# An antibody Fv against a Bacillaceae glutaredoxin

The target was a glutaredoxin from Bacillaceae, with this sequence: MEVIVFSAKSCGFCHQQSEFLKRNGVEFIEKDVMADKTVFQEFQSLGGTGTPFTIVKRDGAIASKITGFNKDKLVQDLGIEELNG

The starting Fv, with its heavy chain (HC) and light chain (LC) each numbered sequentially: VH: QVQLQQSGAELVKPGASVKLSCKASGYDFTFSQIQWVKQRPGQGLEWIGEIITFFRKINYNQKFKGKATLTVDTSSSTAYMQLSSLTSEDSAVYYCANDQLNKSYWGQGTTLTVSS VL: DVVMTQTPLSLPVSLGDQASISCRSSQSLVDSDGDYWLHWYLQKPGQSPKLLIYKVSNRASGVPDRFSGSGSGTDFTLKISRVEAEDLGVYFCSQITADSETFGGGTKLEIK

This is the structural model for those sequences.
């Protein structure tokens, strides 16, 4: 399973999602849509309309696209055993 | 359907400034990019720069820094390019474009003529 | 600064011929994923440029399979297997970097 998060440094929800994923032991690749023109174009080509934008790949194929910090969908699509905290 | 509608032809004197417009429709302009390209008669395409609307981030070709100023008005879904201190070298067709990697949408072009 | 050089500047053909257009960059601009952001456009007389090929070899929507792109490093090629009247015009390559885009000088595909 590969997780790619399109984000921006000024994005508060991107920071919140990053902390959520780290706390739950999820490895992910973070791509800054503001740092690289090619990253922004990739983001748009995948249907990105806001950040964070999360792509979940399984066996090289896109299994899920998640717009915004959607905790419930992240739990479901990543198979997270959520901790009651 | 994505469409980019550019402003009409301009005839201006050397030393003046001009502001060209590019009105977008058929998609959400709020999180988008608009780039500008220059084409002189009988010559190739020259990338001027781009603006990412949500972040107001601008990338300029170094050659056009100080010549071109890119802005957007998200409420009217319109991108603008102002060209300053015009000379005959600025006479060209100017295109705006929205480049989404596997899809590329171009305006019809605006002809600028700088003549004394 | 990246310089994109296209050859030939003019390519006269007969309809049905195979055509080959070269684009060479002054430096290799591969991204961290090993991809080249090299695109091809066609501009017909009086029209705006239209995307044909993106990232070296991927055809844009609606582009016939007689168009193919290839290359790596600094050398890239657009091929047209059987030229049709609708293919005539000026072809441009472009290469995208992290903060810029550079176009080649163009190749005019025209009737002998």
């Amino acid at each position: 399973m590969e997780v790619i998060v399109f984000s921006a440094k000024s994005c508060g929800f991107c920071h919140q999602q990053s902390e959520f994923l780290k706390r739950n032991g999820v490895e992910f690749i973070e791509k800054d849509v503001m740092a690289d023109k090619t990253v922004f174009q990739e983001f748009q080509s995948l249907g990105g309309t806001g950040t964070p934008f999360t792509i979940v790949k399984r066996d090289g194929a896109i299994a899920s696209k998640i717009t915004g910090f959607n905790k419930d969908k992240l739990v479901q699509d990543l198979g997270i055993e959520e901790l009651n905290g | 359907q994505v469409q980019l509608q550019q402003s009409g032809a301009e005839l201006v004197k050397p030393g003046a400034s001009v502001k060209l417009s590019c009105k977008a429709s058929g998609y959400d302009f709020t999180f988008s990019q608009i780039q500008w390209v220059k084409q002189r008669p009988g010559q190739g395409l020259e990338w001027i720069g781009e603006i990412i609307t949500f972040f107001r981030k601008i990338n300029y070709n170094q050659k056009f820094k100080g010549k071109a100023t890119l802005t957007v008005d998200t409420s009217s879904s319109t991108a603008y390019m102002q060209l300053s201190s015009l000379t005959s070298e600025d006479s060209a067709v100017y295109y705006c474009a929205n480049d989404q990697l596997n899809k590329s949408y171009w305006g019809q072009g605006t002809t600028l003529t700088v003549s004394s | 600064d990246v310089v994109m050089t296209q050859t030939p500047l003019s390519l006269p053909v007969s309809l049905g011929d195979q055509a080959s257009i070269s684009c060479r960059s002054s430096q290799s601009l591969v991204d961290s994923d090993g991809d080249y952001w090299l695109h091809w456009y066609l501009q017909k007389p009086g029209q705006s440029p239209k995307l044909l090929i993106y990232k070296v070899s991927n055809r844009a929507s609606g582009v016939p399979d007689r168009f193919s792109g290839s290359g790596s490093g600094t050398d890239f090629t657009l091929k047209i297997s059987r030229v049709e009247a609708e293919d005539l015009g000026v072809y441009f390559c472009s290469q995208i970097t992290a903060d810029s885009e550079t176009f080649g000088g163009g190749t005019k595909l025209e009737i002998k």

All structures and effects described here were computed, with each outcome resting on how a predicted interface scored rather than on a measurement.

## The heavy-chain loops and the target helix

The first trial, HC Gln100→Arg, scored far below the starting design, which remained the working design. The glutamine, in CDR-H3, had rested against target Gln44. With arginine there, the complex could not be modelled reliably, so no particular contact could be blamed.

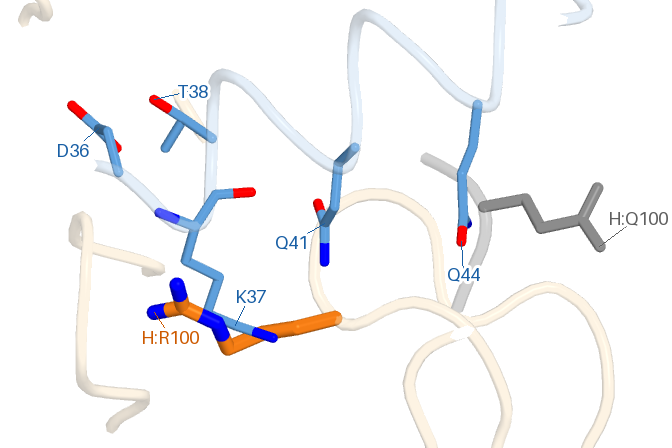
HC Gln100→Arg laid onto the earlier design's pose near target Gln41 and Gln44, with the old side chain gray, the new one orange and target residues blue. Throughout, dashed lines are the polar contacts of just the one model drawn; the discussion ignores those that don't recur across predictions.

In trial 2, HC Phe31→Trp/Gln100→Arg/Leu101→Ala was predicted to bind more tightly and became the working design. Trp31, in CDR-H1, kept the phenylalanine's contacts with target Phe43, Thr49 and Gly50, traded Phe40 for Thr51, and hydrogen-bonded to the Thr49 backbone. An indole offers both a broad face and an NH donor, which plausibly suited this loop. HC Ala101 gave up target Ser45 but made a backbone hydrogen bond to Gln41. HC Arg100 now lay against target Gln44, so its effect evidently depended on the accompanying mutations.

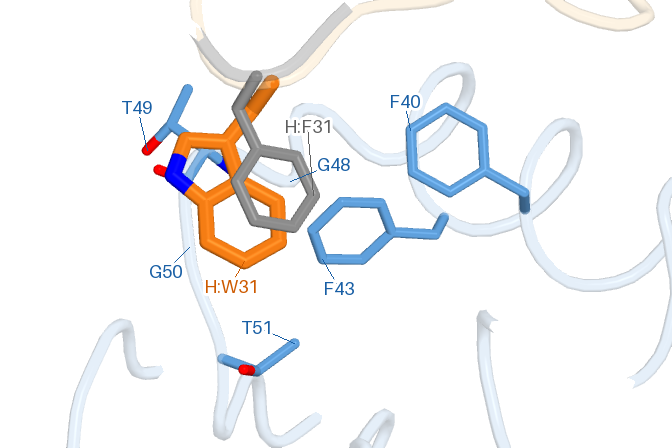
HC Phe31→Trp beside target Phe40, Phe43 and the loop from Gly48 to Thr51.

## The light chain and the start of the helix

Trial 3, LC Leu29→Tyr, scored above the working design and was carried forward. The leucine in CDR-L1 had made no lasting contact, whereas tyrosine hydrogen-bonded to target Asp36 and leaned on Thr38. Its longer reach and hydroxyl probably let it use a polar patch that leucine could not.

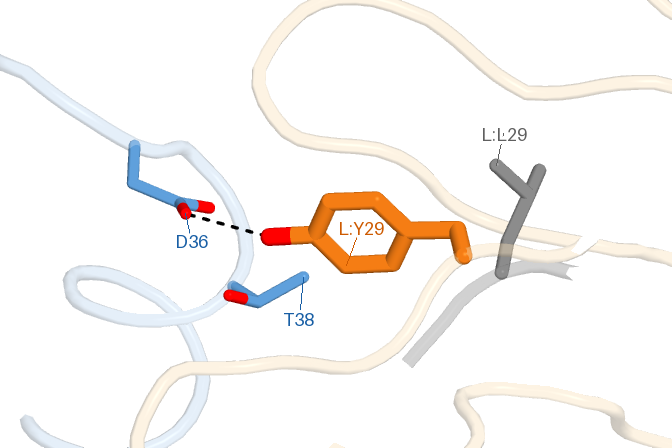
LC Leu29→Tyr with target Asp36 and Thr38.

Trial 4 combined HC Ile52→Val with LC Thr97→Ile/Ala98→Gly; it was predicted to bind more weakly and was dropped. HC Val52 still met target Phe40, but LC Ile97 lost the threonine's faint contacts. LC Gly98 kept the backbone hydrogen bond to target Lys37 while losing the alanine's contact with Asp36. LC Asp99 gained a bond to the Lys37 backbone, but HC Asn98 and Asp99 lost theirs to target Gln44, so the cost may have been spread across both chains.

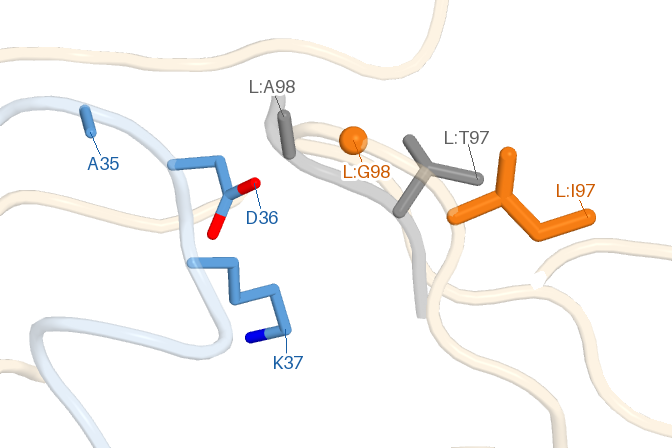
LC Ala98→Gly/Thr97→Ile beside target Ala35, Asp36 and Lys37.

LC Ile96→Thr, in trial 5, scored about level with the working design and was not kept. Threonine preserved this CDR-L3 position's contact with target Lys37 and added Thr38, while HC Ala101 lost its hydrogen bond to target Gln41. A smaller, more polar branched residue seemed to serve equally well.

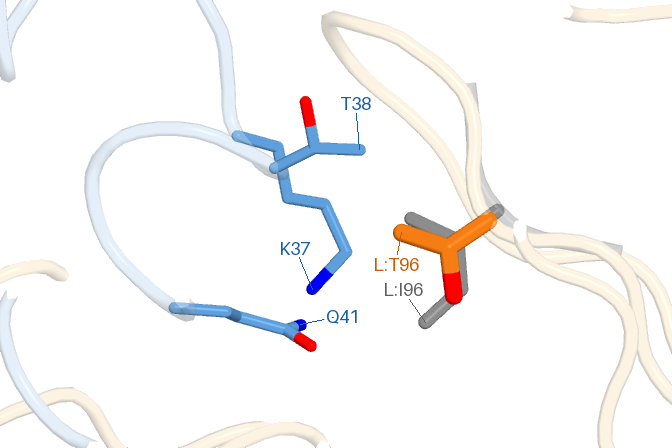
LC Ile96→Thr with target Lys37, Thr38 and Gln41.

## Along the helix face

In trial 6, HC Ser32→Tyr/Asp99→Arg with LC Asp31→Leu scored far below the working design and was discarded. HC Ser32 had grazed target Phe40 and Gln44, HC Asp99 had made a backbone hydrogen bond to Gln44, and LC Asp31 had brushed target Thr38. The variant had no dependable binding geometry. Crowding by tyrosine and arginine was conceivable, but could not be checked.

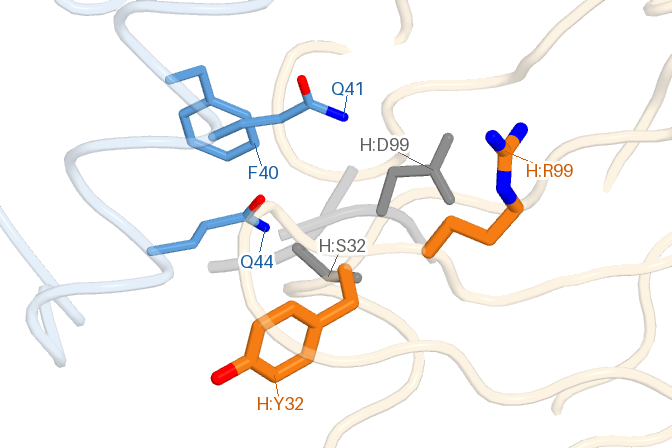
HC Ser32→Tyr/Asp99→Arg near target Phe40, Gln41 and Gln44.

Much weaker binding was predicted for trial 7, HC Asn102→Tyr with LC Trp37→His/Thr97→Tyr, which was also set aside. LC Trp37, a framework residue, had covered target Thr38 and Gln41, while HC Asn102 and LC Thr97 had only skimmed the target. Again the modelled complex was too uncertain to interpret. Shrinking the tryptophan may have removed support for the helix, though either tyrosine could have contributed.

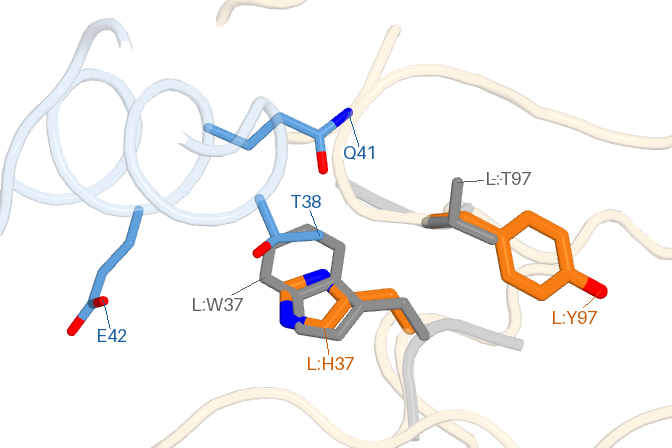
LC Trp37→His/Thr97→Tyr near target Thr38, Gln41 and Glu42.

Trial 8, HC Asp28→Thr with LC Tyr29→Ala/Ile96→Tyr, scored far below the working design and went no further. LC Ala29 lost the tyrosine's hold on target Asp36 and Thr38, and LC Ala98 also slipped off Asp36. LC Tyr96 kept target Lys37 and reached Gln41, while HC Thr28, like the aspartate, only grazed target Thr49. Losing Tyr29 was a likely cause given trial 3, although it was not isolated here.

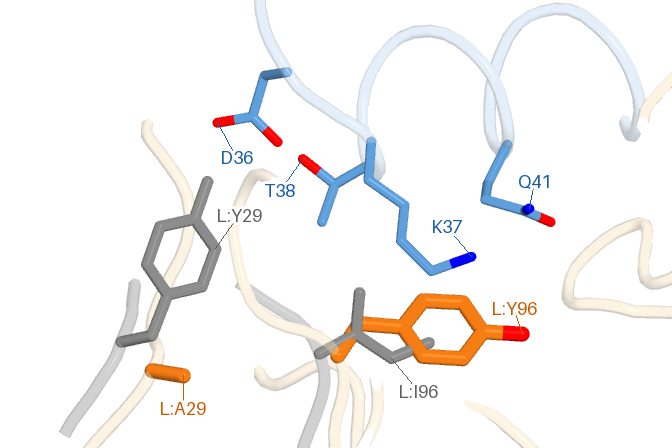
LC Ile96→Tyr/Tyr29→Ala with target Asp36, Lys37, Thr38 and Gln41.

Trial 9 introduced HC Gln33→Met/Asp99→Pro with LC Asp99→Thr. It was predicted to bind more tightly and became the working design. HC Met33 retained the glutamine's contact with target Phe40 and backbone bond to Gln44, and extended to Lys37 and Gln41. HC Pro99 kept its own backbone bond to Gln44 and settled against Gln41. LC Thr99 remained peripheral, but LC Ser100 gained a backbone bond to target Lys37. The nonpolar side chains probably fitted the helix face better, though the credit could not be divided.

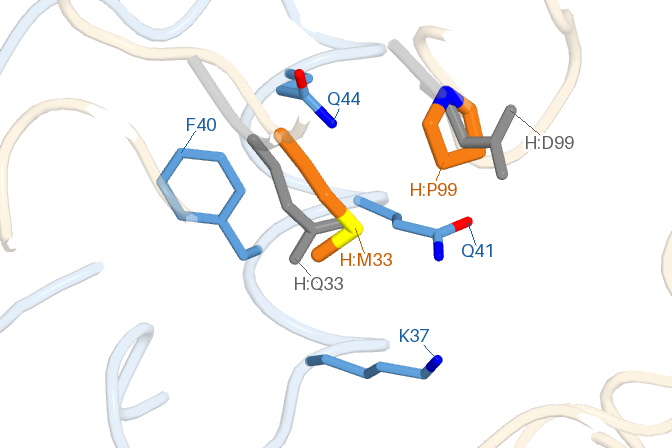
HC Gln33→Met/Asp99→Pro against target Lys37, Phe40, Gln41 and Gln44.

## Around target Lys37

LC Glu101→Pro, trial 10, scored far below the working design and was rejected. The glutamate had only brushed target Lys37, and proline made no lasting contact. Among several shifts elsewhere, LC Ser100 lost its bond to Lys37 and HC Phe55 left target Val33. Proline may have distorted CDR-L3, or a nearby negative charge may have mattered more than the faint contact suggested.

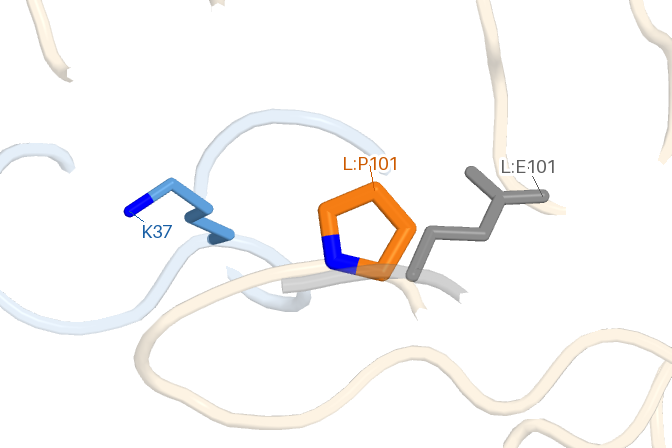
LC Glu101→Pro near target Lys37.

In trial 11, HC Glu50→Leu with LC Asp33→Ile/Ser100→Ala was predicted to bind far more weakly and was not adopted. HC Leu50 still touched target Lys37 but could not replace the glutamate's salt bridge. LC Ile33 lost the salt bridge to target Lys31, although an unfavorable approach to Glu42 went with it. LC Ala100 lost the backbone bond to Lys37. Stripping these lysines of polar partners probably outweighed a new contact between HC Trp47 and Lys37.

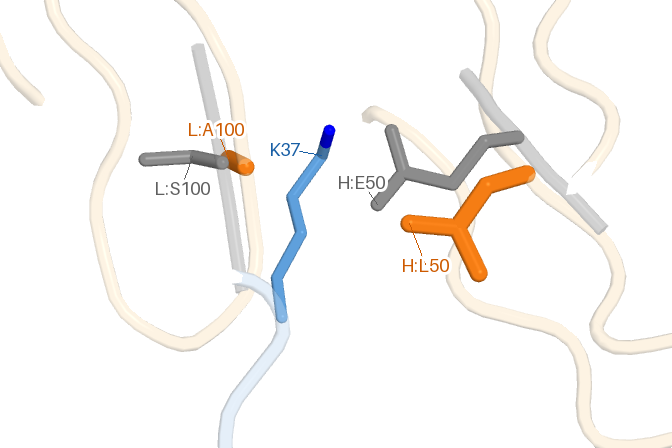
HC Glu50→Leu and LC Ser100→Ala around target Lys37.

## CDR-H2 and the patch at target Met34

Trial 12, HC Phe55→Leu/Asn59→Tyr/Arg100→Met, scored below the working design, which stayed in place. Phe55 had spanned target Ala8, Val33 and Met34, whereas leucine reached only Met34. HC Tyr59 made fuller contact with target Lys37, and HC Met100 matched the arginine's contacts with target Gln44 and Ser45, but LC Ser100 lost its bond to Lys37. Reduced coverage of the hydrophobic patch was one plausible cause.

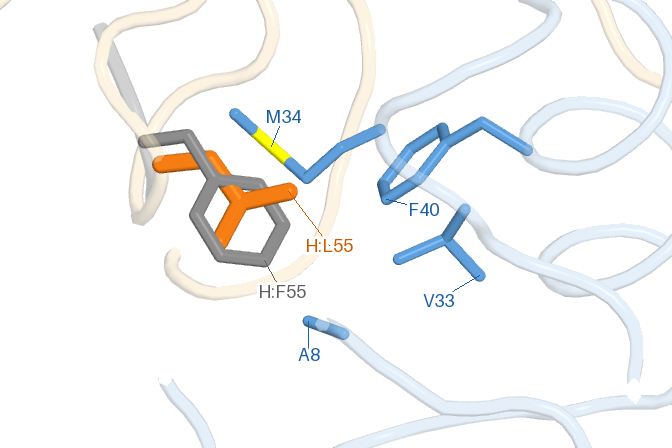
HC Phe55→Leu with target Ala8, Val33, Met34 and Phe40.

Weaker binding was predicted for HC Ser32→Asp/Ile52→Lys/Pro99→Asp in trial 13, and it was dropped. HC Asp32 gained a hydrogen bond to target Gln44, and HC Lys52 touched target Met34 as well as Phe40. However, HC Asp99 bonded to target Gln41 in place of Gln44, and HC Met33 lost its interactions with target Lys37 and Gln44. Placing charge against nonpolar residues and giving up the proline may have cost more than the new contacts returned.

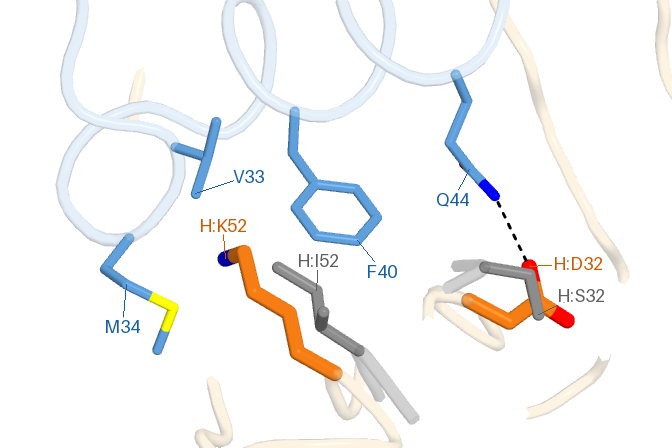
HC Ile52→Lys/Ser32→Asp with target Val33, Met34, Phe40 and Gln44.

Trial 14 paired HC Phe55→Met/Ala101→Leu with LC Glu101→Gln; it scored below the working design and was not retained. HC Met55, like leucine before it, reached only target Met34, again suggesting that the patch suited an aromatic ring. HC Leu101 touched target Ser45 but lost the backbone bond to Gln41, and hydrogen bonds along the helix were rearranged. LC Gln101 still only brushed target Lys37.

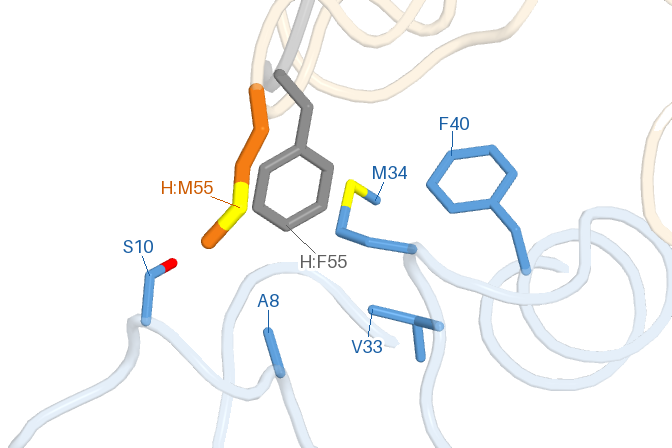
HC Phe55→Met with target Ala8, Ser10, Val33, Met34 and Phe40.

## The rim of the interface

HC Asp28→Ser, in trial 15, left predicted binding essentially unchanged, and the aspartate stayed. Serine lost the contact with target Thr49, and CDR-H3 adjusted its contacts with target Gln41 and Ser45. The Thr49 contact had also vanished in several earlier variants, but this result suggested that it carried little weight.

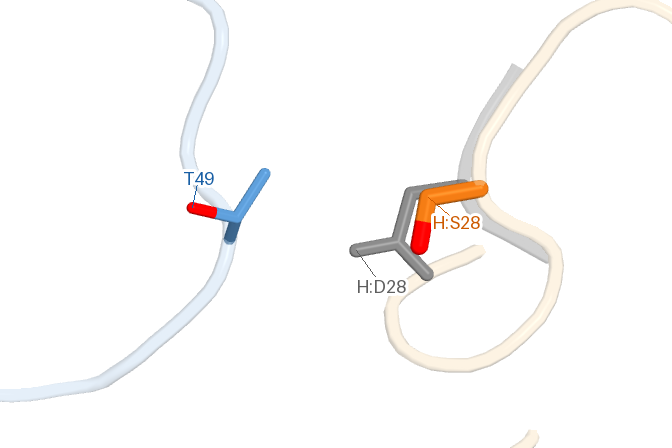
HC Asp28→Ser beside target Thr49.

Trial 16, HC Phe54→Arg with LC Leu38→Ile/Ile96→Thr, scored on a par with the working design and was not carried forward. Neither HC position 54 nor LC framework position 38 engaged the target, before or after. LC Thr96 touched target Lys37 and Thr38, as in trial 5, and a new salt bridge from LC Glu101 to Lys37 brought no net gain.

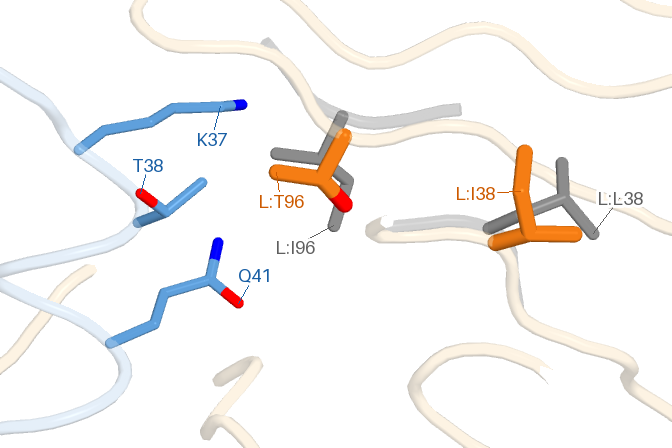
LC Ile96→Thr/Leu38→Ile with target Lys37, Thr38 and Gln41.

In trial 17, HC Lys57→Leu was predicted to bind about as tightly as the working design, which was retained. Leucine preserved the contact with target Met34 but lost the hydrogen bond to its backbone, and HC Met33 lost its bond to target Gln44. Nonpolar contact with the methionine appeared to be enough here.

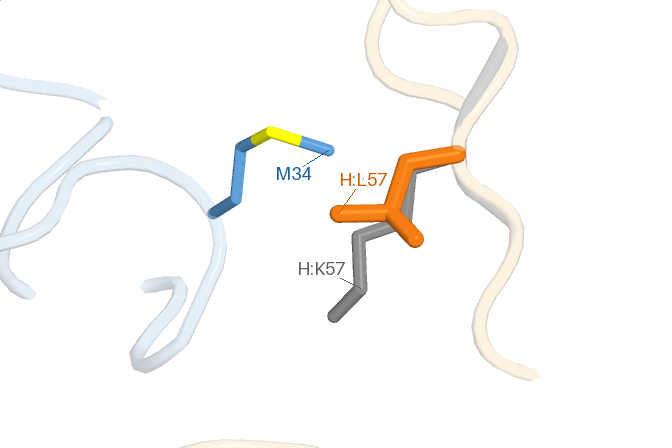
HC Lys57→Leu against target Met34.

## The complex as a whole

The best design was the one from trial 9, which scored far above the start and had a confidently predicted interface. It carried HC Phe31→Trp/Gln33→Met/Asp99→Pro/Gln100→Arg/Leu101→Ala and LC Leu29→Tyr/Asp99→Thr.

Its sequence was: VH: QVQLQQSGAELVKPGASVKLSCKASGYDFTWSMIQWVKQRPGQGLEWIGEIITFFRKINYNQKFKGKATLTVDTSSSTAYMQLSSLTSEDSAVYYCANPRANKSYWGQGTTLTVSS VL: DVVMTQTPLSLPVSLGDQASISCRSSQSYVDSDGDYWLHWYLQKPGQSPKLLIYKVSNRASGVPDRFSGSGSGTDFTLKISRVEAEDLGVYFCSQITATSETFGGGTKLEIK

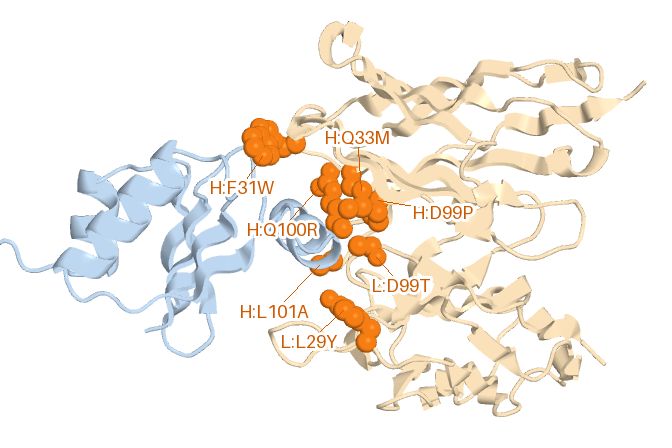
The whole final complex, with the target pale blue, the binder pale orange and side chains that differ from the start as orange spheres.

The predictions favored a binder that covered the target helix from Lys37 to Ser45 and held the loops on either side. Along the helix, that meant nonpolar residues at HC 33, 52 and 99, a small one at HC 101, tryptophan at LC 37, and backbone hydrogen bonds to target Gln41 and Gln44. The flanks appeared to suit aromatics: HC Trp31 at the target's Thr49 loop, HC Phe55 over target Ala8, Val33 and Met34, and LC Tyr29 at target Asp36, the only gain traced to a single mutation. The target's Lys37 and Lys31 seemed to want acidic partners, supplied by HC Glu50 and LC Asp33.

The predictions disfavored proline at LC 101 and arginine at HC 100 without its accompanying mutations. Combinations that removed the salt bridges, replaced the contacting aromatics with smaller or aliphatic residues, or put bulk at tight-lying positions such as HC 32 and LC 97 also scored lower. HC 28, 54 and 57 and LC 38 and 96 tolerated modest or peripheral changes, though none improved predicted binding.